Biochemist: The target is a bacterial DNA primase, possibly a single domain of it: MNYQIIRNEELFLNFIDWLPELKRNETYYVSLLARNKYHQAVGSDKAQVKRFTATKDFIYDKVKQLECELGTYKYKGVGIPQEALALYISVNPRDMEKACKNSLIRFAELITKEYNGYNPHQEVLSEIQKSCSRKVYFDLDFDKVAITETLTEVKQYINEDCLTVLRTRGGFHLLVEVAKIDKQYTRTWHQSLTKIEGCDIKGDNLIPVPGCTQGDFTPYFM

The starting minibinder is: MKSIDITKEEFRELMREFEFIGSLKLPDRGEEIIFLKKKLPSGNLIAAIIWKEPDGYKLIQVEVPH

Co-folded model of the target and the binder:
Amino acid sequence: MNYQIIRNEELFLNFIDWLPELKRNETYYVSLLARNKYHQAVGSDKAQVKRFTATKDFIYDKVKQLECELGTYKYKGVGIPQEALALYISVNPRDMEKACKNSLIRFAELITKEYNGYNPHQEVLSEIQKSCSRKVYFDLDFDKVAITETLTEVKQYINEDCLTVLRTRGGFHLLVEVAKIDKQYTRTWHQSLTKIEGCDIKGDNLIPVPGCTQGDFTPYFM
Amino acid sequence: MKSIDITKEEFRELMREFEFIGSLKLPDRGEEIIFLKKKLPSGNLIAAIIWKEPDGYKLIQVEVPH
Repeated sequence: MNYQIIRNEELFLNFIDWLPELKRNETYYVSLLARNKYHQAVGSDKAQVKRFTATKDFIYDKVKQLECELGTYKYKGVGIPQEALALYISVNPRDMEKACKNSLIRFAELITKEYNGYNPHQEVLSEIQKSCSRKVYFDLDFDKVAITETLTEVKQYINEDCLTVLRTRGGFHLLVEVAKIDKQYTRTWHQSLTKIEGCDIKGDNLIPVPGCTQGDFTPYFM
Repeated sequence: MKSIDITKEEFRELMREFEFIGSLKLPDRGEEIIFLKKKLPSGNLIAAIIWKEPDGYKLIQVEVPH
């Protein structure tokens, strides 16, 4: 019996199609986490189980490869249960050239010192995660709020056609497509939305993957 | 800091002259990012990355006081 990371194939494939098309030297960053808040045996709030990069054509297959035999993923020698796992992806493309340059700067800082635990593989992946190429979407995370009432308030301050609503385990993300914001809101939308109750400003961030596992929940676009 | 294109021959020479520190393989892109260092006669270090692509090699490097 294997982990089931892909929970709804149609939602996942539609999500992959939704992602911005990649330019040369761009990629997506994907991370499988074990969450303490889903299962107490995980001693860390977010333990990275696997992370990788993928172009759009390879996202499906690389995520499918995460579905190994139950108990294969370990946290301090103990098998991680299915309900502890959540899949995240960078909503914006990552810049590989920027990531390489920043990796070199980091490497240059460390090679003159005694450095235990330096891992070029892990350092590059961290720099890829940090290296936004284009801010296509701006992420606002709304937690523990009434979704219908909150969305009604949101629509007072921004045009609806620039919004994608991602339903998650604890609430929803509002993904603002920056280029589609109407001119009348361009100076005020950010300040107005961030004051709404429950709003947590994320900006360029990792989001739960529609159609995939988020503990016992499967995120989806509304 | 600028990347420069290098030849396969230059890549082989760098791999011989520099100490290999580690790498990241990117199979879906057919690429590899390789970390190298070299100690100069001055005592300074060169930190280098070679970005190995299907169609070529890019080098980024910096000299570090030591």

Where do they meet?

Structural biologist: Every structure and outcome here is a computational prediction, and none comes from an assay. The binder lays four strands against a largely hydrophobic helical surface, including target Cys100, Leu104, Phe107, Ile111, Pro120 and Val124. A binder loop carrying Asp28 and Arg29 reaches a more polar area around target Glu26, Thr55 and Lys62.

Biochemist: How would you classify A48S: enhancing, neutral or detrimental?

Structural biologist: Strongly enhancing for predicted affinity, so this mutant becomes the working design. Binder position 48 lies on the third strand and only grazes target Leu104 and Phe107, whether it is alanine or serine. Serine adds a hydroxyl with little bulk, but the contacts don't explain so large a gain.

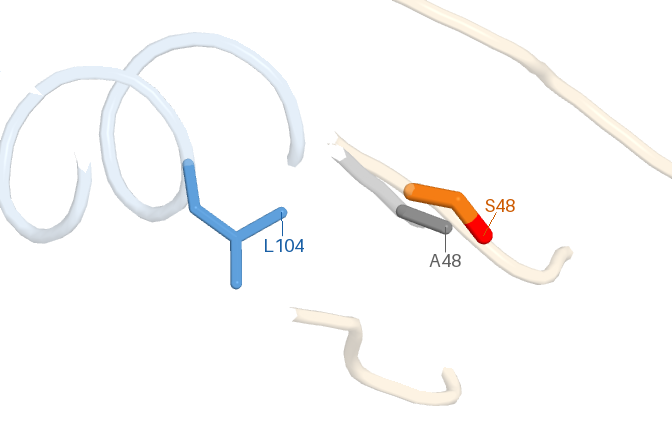
A48S beside target Leu104, with the old side chain gray, the new one orange and the target residue blue. Here and below, any dashes link polar atoms that lie close in one sampled model; some don't hold up in repeat predictions, and the text doesn't count them.

Biochemist: Does S48M gain or lose affinity relative to the working design?

Structural biologist: It is predicted to lose a great deal, and Ser48 stays. Methionine merely brushes target Leu104. Some contacts form around binder Leu26 and Asp28, but binder Leu24, Phe35 and Ala47 lose their packing against target His121, Pro120 and Phe107, respectively. The longer side chain may disturb how the sheet sits on the helices.

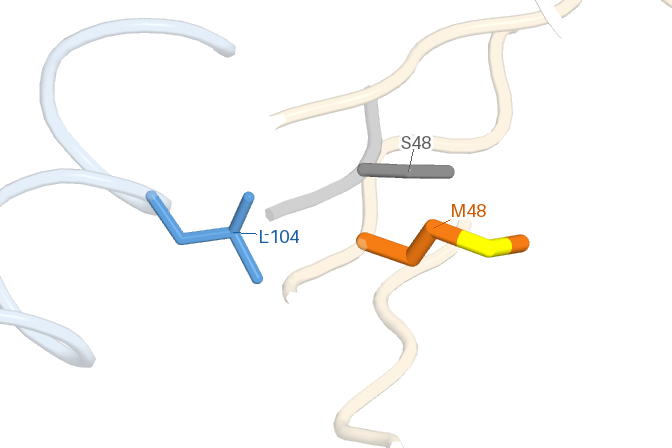
S48M, shown with target Leu104.

Biochemist: With I60V, would the binder hold the target more firmly?

Structural biologist: No, much less firmly in the prediction, so isoleucine is kept. Binder Ile60, on the fourth strand, rests against target Cys100, Lys101 and Leu104. The valine mutant cannot be placed reliably on the target. Valine is one carbon smaller, and I infer that it falls short of filling this space.

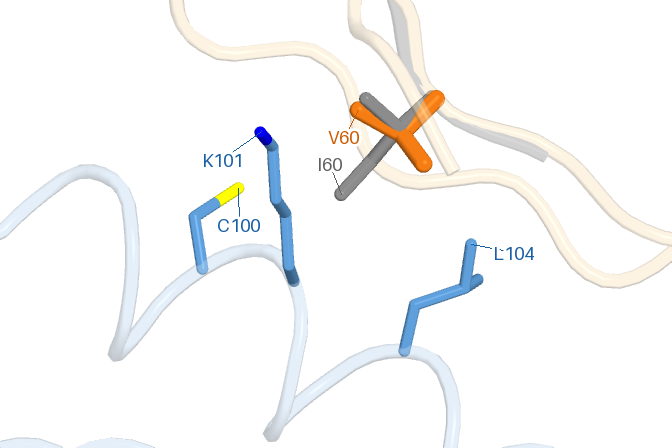
I60V with target Cys100, Lys101 and Leu104.

Biochemist: Could L36F boost binding?

Structural biologist: No, it is expected to reduce binding sharply, and it is dropped. Binder Leu36, on the second strand, skims target Phe107, while phenylalanine finds no consistent contact. Despite new hydrogen bonds elsewhere, binder Phe35 loses target Pro120, and binder Ala47 loses target Phe107 and Ala108. The bulky ring may act indirectly, by unsettling its neighbors.

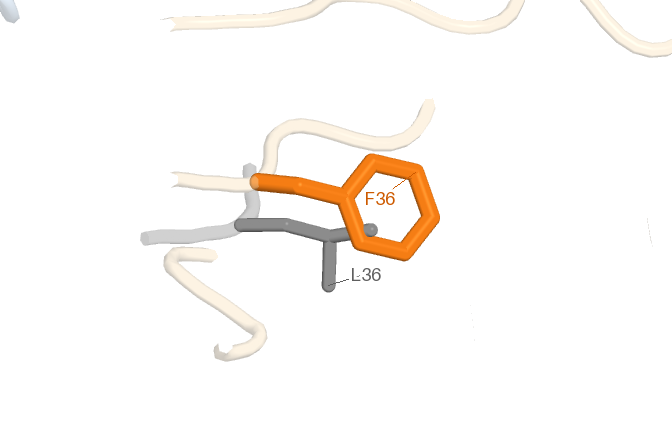
L36F, with no target residue near enough to be drawn.

Biochemist: Would F35L bind better or worse than the working design?

Structural biologist: Better, as modelled, so the working design is now A48S+F35L. On the second strand, binder Phe35 lies against target Phe107, Tyr118, Pro120 and Val124. Leucine keeps Phe107 and Val124. Meanwhile binder Ile33 picks up target Val124, and binder Asp28 adds a hydrogen bond to target Thr55 and packing against Lys62. A smaller hydrophobic residue may let the surrounding interface settle more closely.

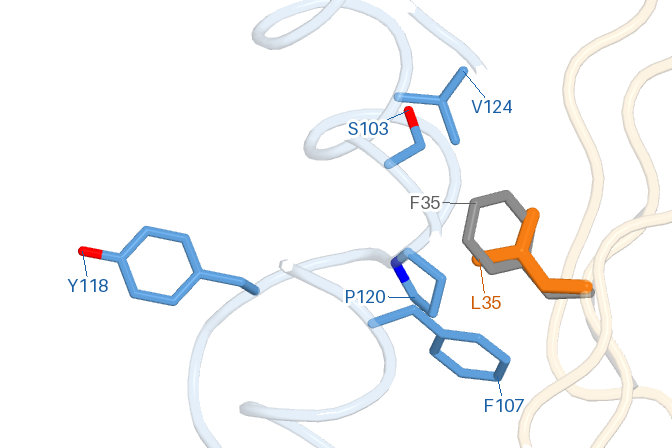
F35L among target Ser103, Phe107, Tyr118, Pro120 and Val124.

Biochemist: Is S48N enhancing, neutral or detrimental?

Structural biologist: Severely detrimental to computed affinity, so serine remains. Where binder Ser48 lightly touches target Leu104 and Phe107, asparagine leaves the whole binding arrangement uncertain. Polarity alone seems insufficient, and asparagine may simply be too large.

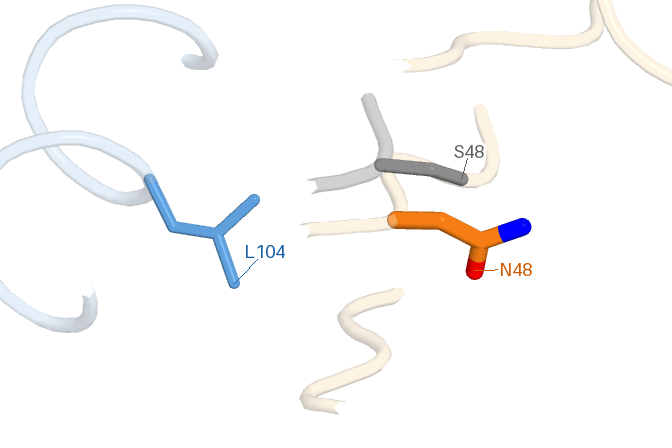
S48N, shown with target Leu104.

Biochemist: Is affinity gained or lost with S48E?

Structural biologist: Lost, by a wide predicted margin, and the edit is discarded. No dependable complex emerges to compare with serine's glancing contacts. Glutamate would bring extra length and a negative charge near hydrophobic target Leu104. Since uncharged methionine and asparagine also fare badly, size is the likelier common problem.

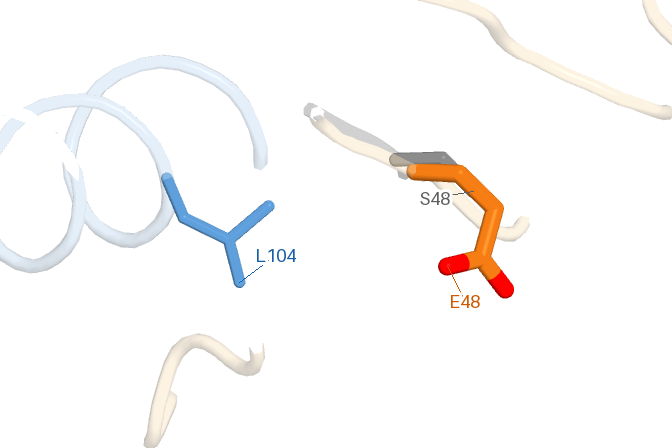
The S48E mutant laid onto the earlier design's pose, with target Leu104.

Biochemist: Would L26R give a firmer hold?

Structural biologist: No, the modelled hold is about as firm as before, and leucine stays. Binder Leu26, on the first strand, just reaches target Thr53 and Met96. Arginine packs against Met96, and binder Arg29 gains target Thr55, but packing lapses between binder Asp28 and target Lys62 and between binder Ile33 and target Val124. These changes plausibly cancel.

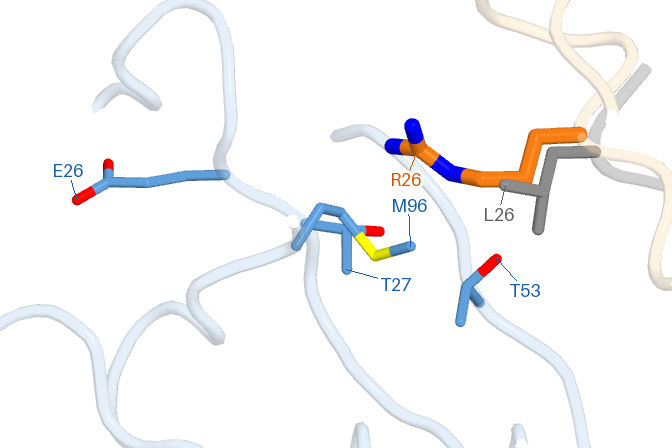
L26R with target Glu26, Thr27, Thr53 and Met96.

Biochemist: Might H66N strengthen binding?

Structural biologist: No, predicted binding stays level, and the working design is unchanged. His66, the binder's last residue, leans on target Thr112, whereas asparagine makes no lasting contact. Chain ends are often mobile, which may be why this contact seems to matter little.

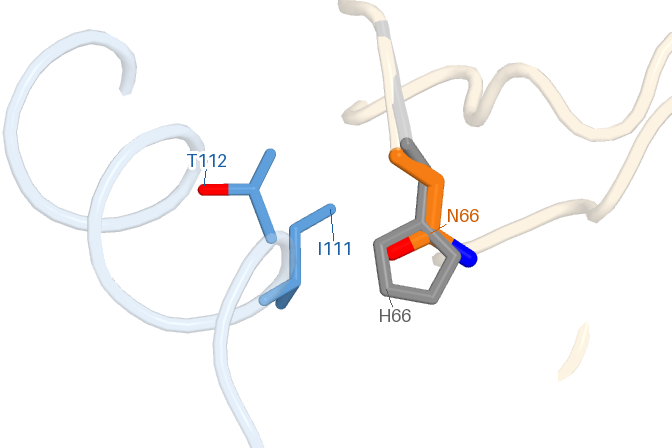
H66N near target Ile111 and Thr112.

Biochemist: Does D28L bind better or worse?

Structural biologist: Far worse, by prediction, so aspartate is retained. From its loop, binder Asp28 hydrogen-bonds to target Thr55, including its backbone, packs against Phe58 and Lys62, and forms a salt bridge with that lysine. The mutant has no trustworthy placement. Leucine is similarly branched, but its side chain offers neither charge nor hydrogen bonding, which probably accounts for the loss.

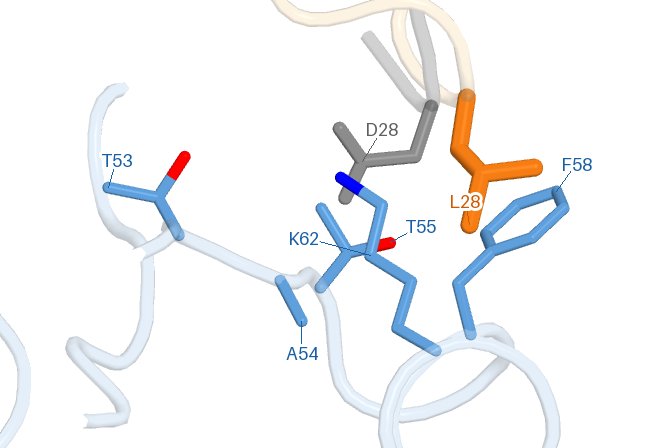
The D28L mutant laid onto the earlier design's pose, with target Thr53, Ala54, Thr55, Phe58 and Lys62.

Biochemist: How would you class the effect of W51I?

Structural biologist: Highly detrimental to predicted affinity, and tryptophan stays. Binder Trp51, on the third strand, spans target Asn25 in a loop and Met96, Glu97 and Cys100 in a helix. With isoleucine, no clear binding mode appears. A compact aliphatic side chain presumably cannot bridge those surfaces as the broad indole ring does.

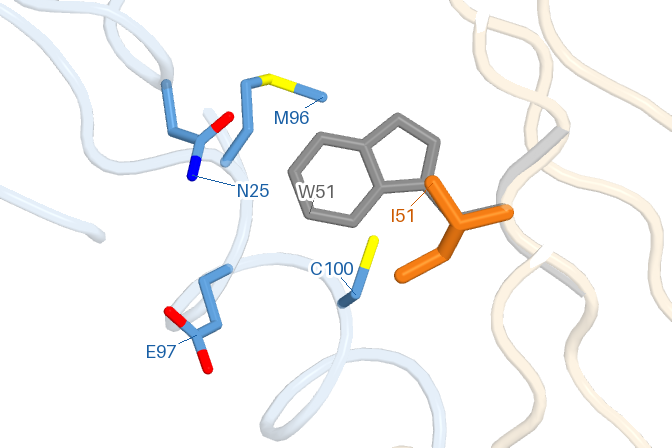
The W51I mutant laid onto the earlier design's pose, with target Asn25, Met96, Glu97 and Cys100.

Biochemist: Does L45Y gain affinity or lose it?

Structural biologist: Neither, as computed, so it isn't carried forward. Binder Leu45, on the third strand, contacts target Ile111, and tyrosine extends that to Thr112. Target Ala108 trades binder Ala47 for Val64, while binder Asp28 loses its packing against target Lys62. There seems to be room for a ring here, without any net benefit.

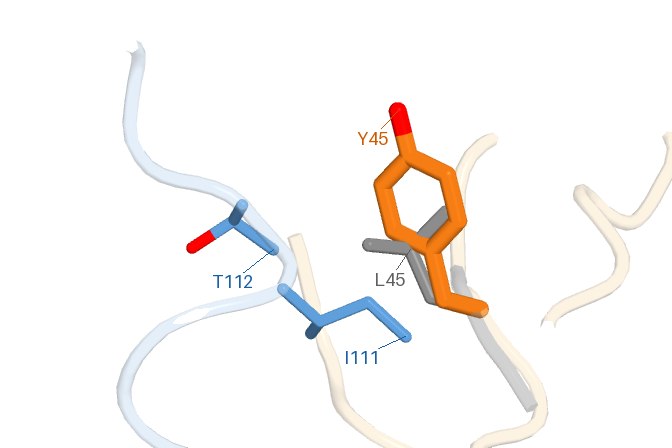
L45Y beside target Ile111 and Thr112.

Biochemist: Would a binder carrying I21T grip more firmly?

Structural biologist: No, its expected grip is far weaker, and isoleucine remains. Binder Ile21, on the first strand, nestles against target Phe107 and Pro120, while the threonine mutant's position on the target is unresolved. Threonine keeps the branching but is smaller and polar, probably a poor match for those nonpolar rings.

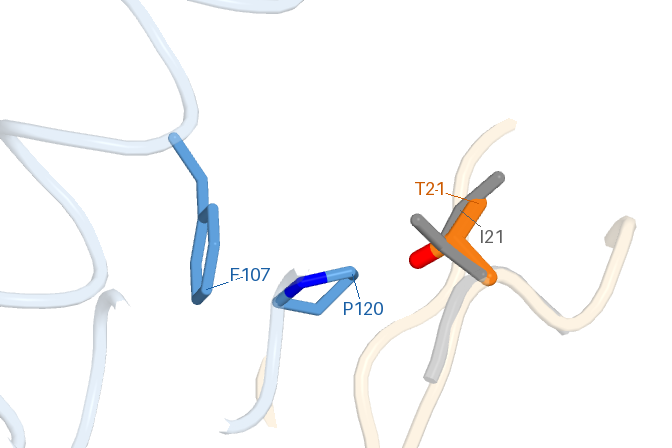
I21T with target Phe107 and Pro120.

Biochemist: Could I60F boost binding?

Structural biologist: Yes, it is predicted to, and it joins the working design. Binder Ile60 contacts target Cys100, Lys101 and Leu104; phenylalanine keeps Cys100 and Lys101 and exchanges Leu104 for Glu97. Binder Leu26 also gains packing against target Thr53, and binder Asp28 and Arg29 against Thr55, though binder Ile21 and Asp28 stop packing against target Pro120 and Lys62, respectively. The ring may cover the carbon-rich stems of Glu97 and Lys101. Together with the valine result, this suggests that the position rewards hydrophobic bulk.

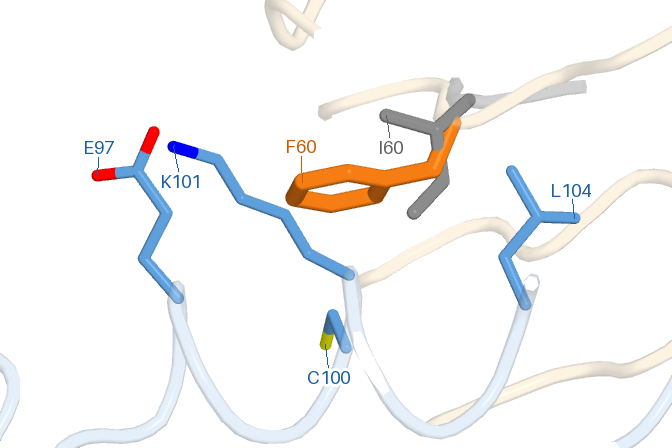
I60F with target Glu97, Cys100, Lys101 and Leu104.

Biochemist: Would L45F bind better or worse than that design?

Structural biologist: About the same in the prediction, so leucine is kept. Like tyrosine, phenylalanine adds target Thr112 to the existing Ile111 contact, while binder Ala47 loses target Ala108. Either ring appears to trade contact in one place for contact in another.

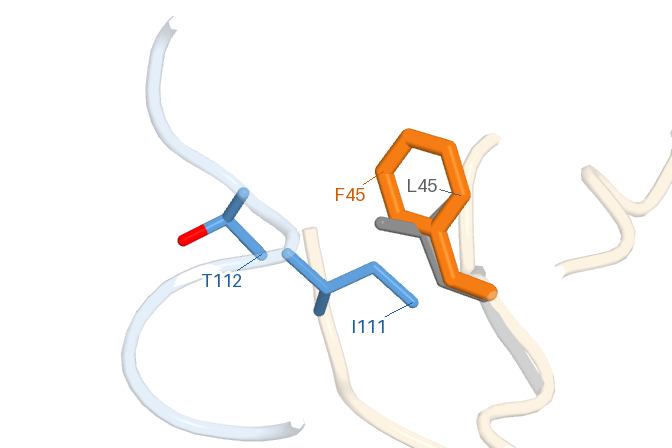
L45F beside target Ile111 and Thr112.

Biochemist: Would you call I49V enhancing, neutral or detrimental?

Structural biologist: Neutral for modelled affinity, and it isn't adopted. Binder Ile49, on the third strand, meets target Cys100, Ser103 and Leu104. Valine gives up Ser103, and binder Leu35 loses a contact it has with target Pro120 in the working design. In possible compensation, binder Phe60 reaches target Leu104, binder Asp55 forms a salt bridge with target Arg24, and binder His66 hydrogen-bonds to the backbone of target Thr112.

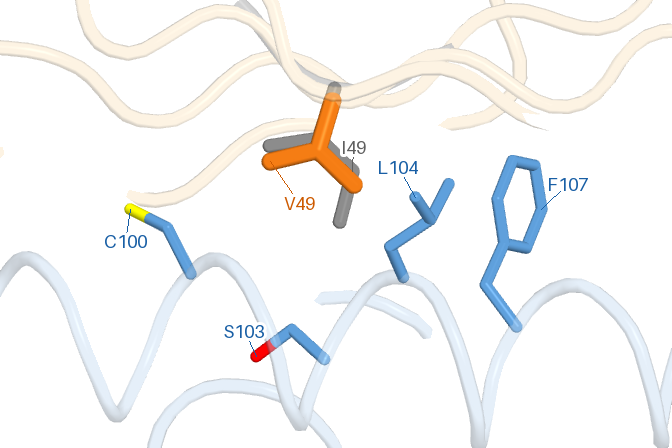
I49V among target Cys100, Ser103, Leu104 and Phe107.

Biochemist: Does L36E bring a gain or a loss of affinity?

Structural biologist: Neither is predicted, so leucine stays. Glutamate skims target Phe107 just as leucine does, and binder Ile21 regains target Pro120. Since a charge is tolerated here, phenylalanine's poor showing in an earlier working design more likely reflects its rigid bulk than a strict need for leucine.

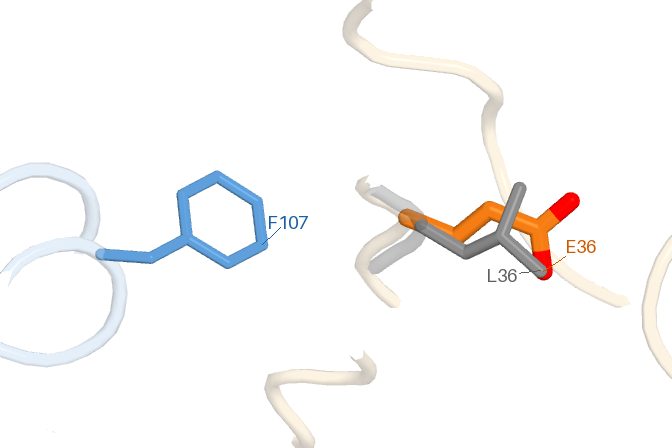
L36E near target Phe107.

Biochemist: With D28F, would the hold be firmer?

Structural biologist: No, the computed hold is much weaker, and aspartate is kept. The mutant yields no convincing docked arrangement. Phenylalanine's side chain cannot reproduce the hydrogen bonds from binder Asp28 to target Thr55, or its salt bridge with Lys62. As with leucine, hydrophobic surface seems no substitute for that polar chemistry.

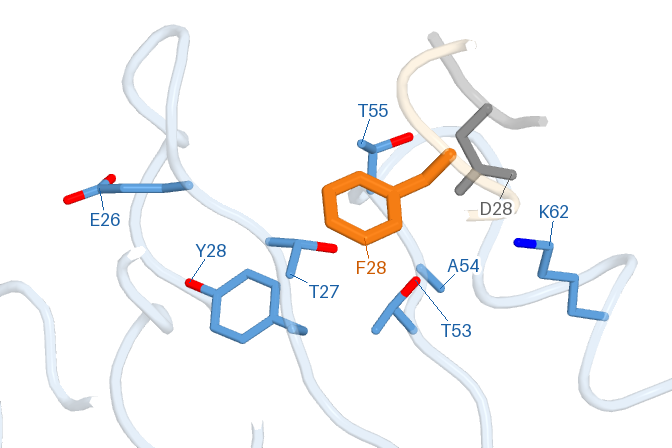
The D28F mutant laid onto the earlier design's pose, with target residues including Glu26, Thr53, Thr55 and Lys62.

Biochemist: Which design ranks best overall?

Structural biologist: A48S+F35L+I60F, which ranks far above the start in predicted binding and has a confidently modelled interface. Its sequence is: MKSIDITKEEFRELMREFEFIGSLKLPDRGEEIILLKKKLPSGNLIASIIWKEPDGYKLFQVEVPH

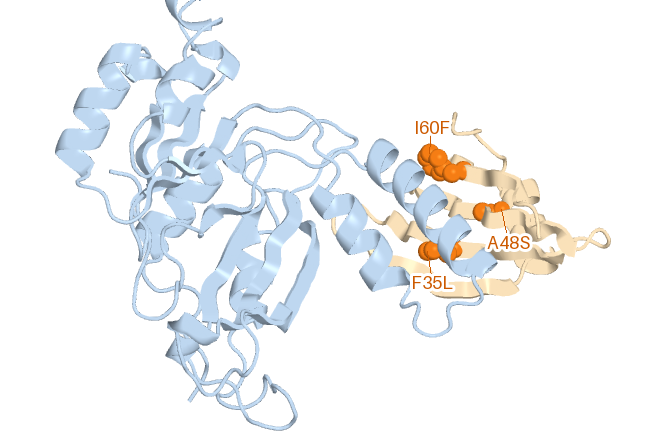
The whole final complex, with the target pale blue, the binder pale orange and the side chains that differ from the start as orange spheres.

Biochemist: So what does this target want from a binder?

Structural biologist: The predictions favor a hydrophobic sheet fitted to the target's helices, with a polar anchor beside it. That anchor is binder Asp28, paired with target Thr55 and Lys62. On the sheet, they favor nonpolar Ile21 against target Phe107, broad Trp51 between target Asn25 and the helix bearing Met96, and aromatic Phe60 over target Glu97, Cys100 and Lys101. Size needs matching to each place: leucine outranks phenylalanine at binder position 35, and serine is best of the residues tried at 48, for reasons the contacts leave open.

The predictions argue against larger residues at binder position 48, phenylalanine at 36, hydrophobic replacements at 28, threonine at 21, and smaller side chains at 51 or 60. Binder positions 26, 45, 49 and 66 tolerate the substitutions tried, as 36 tolerates glutamate, without improving. A new contact is therefore best judged alongside whatever the rest of the interface gives up.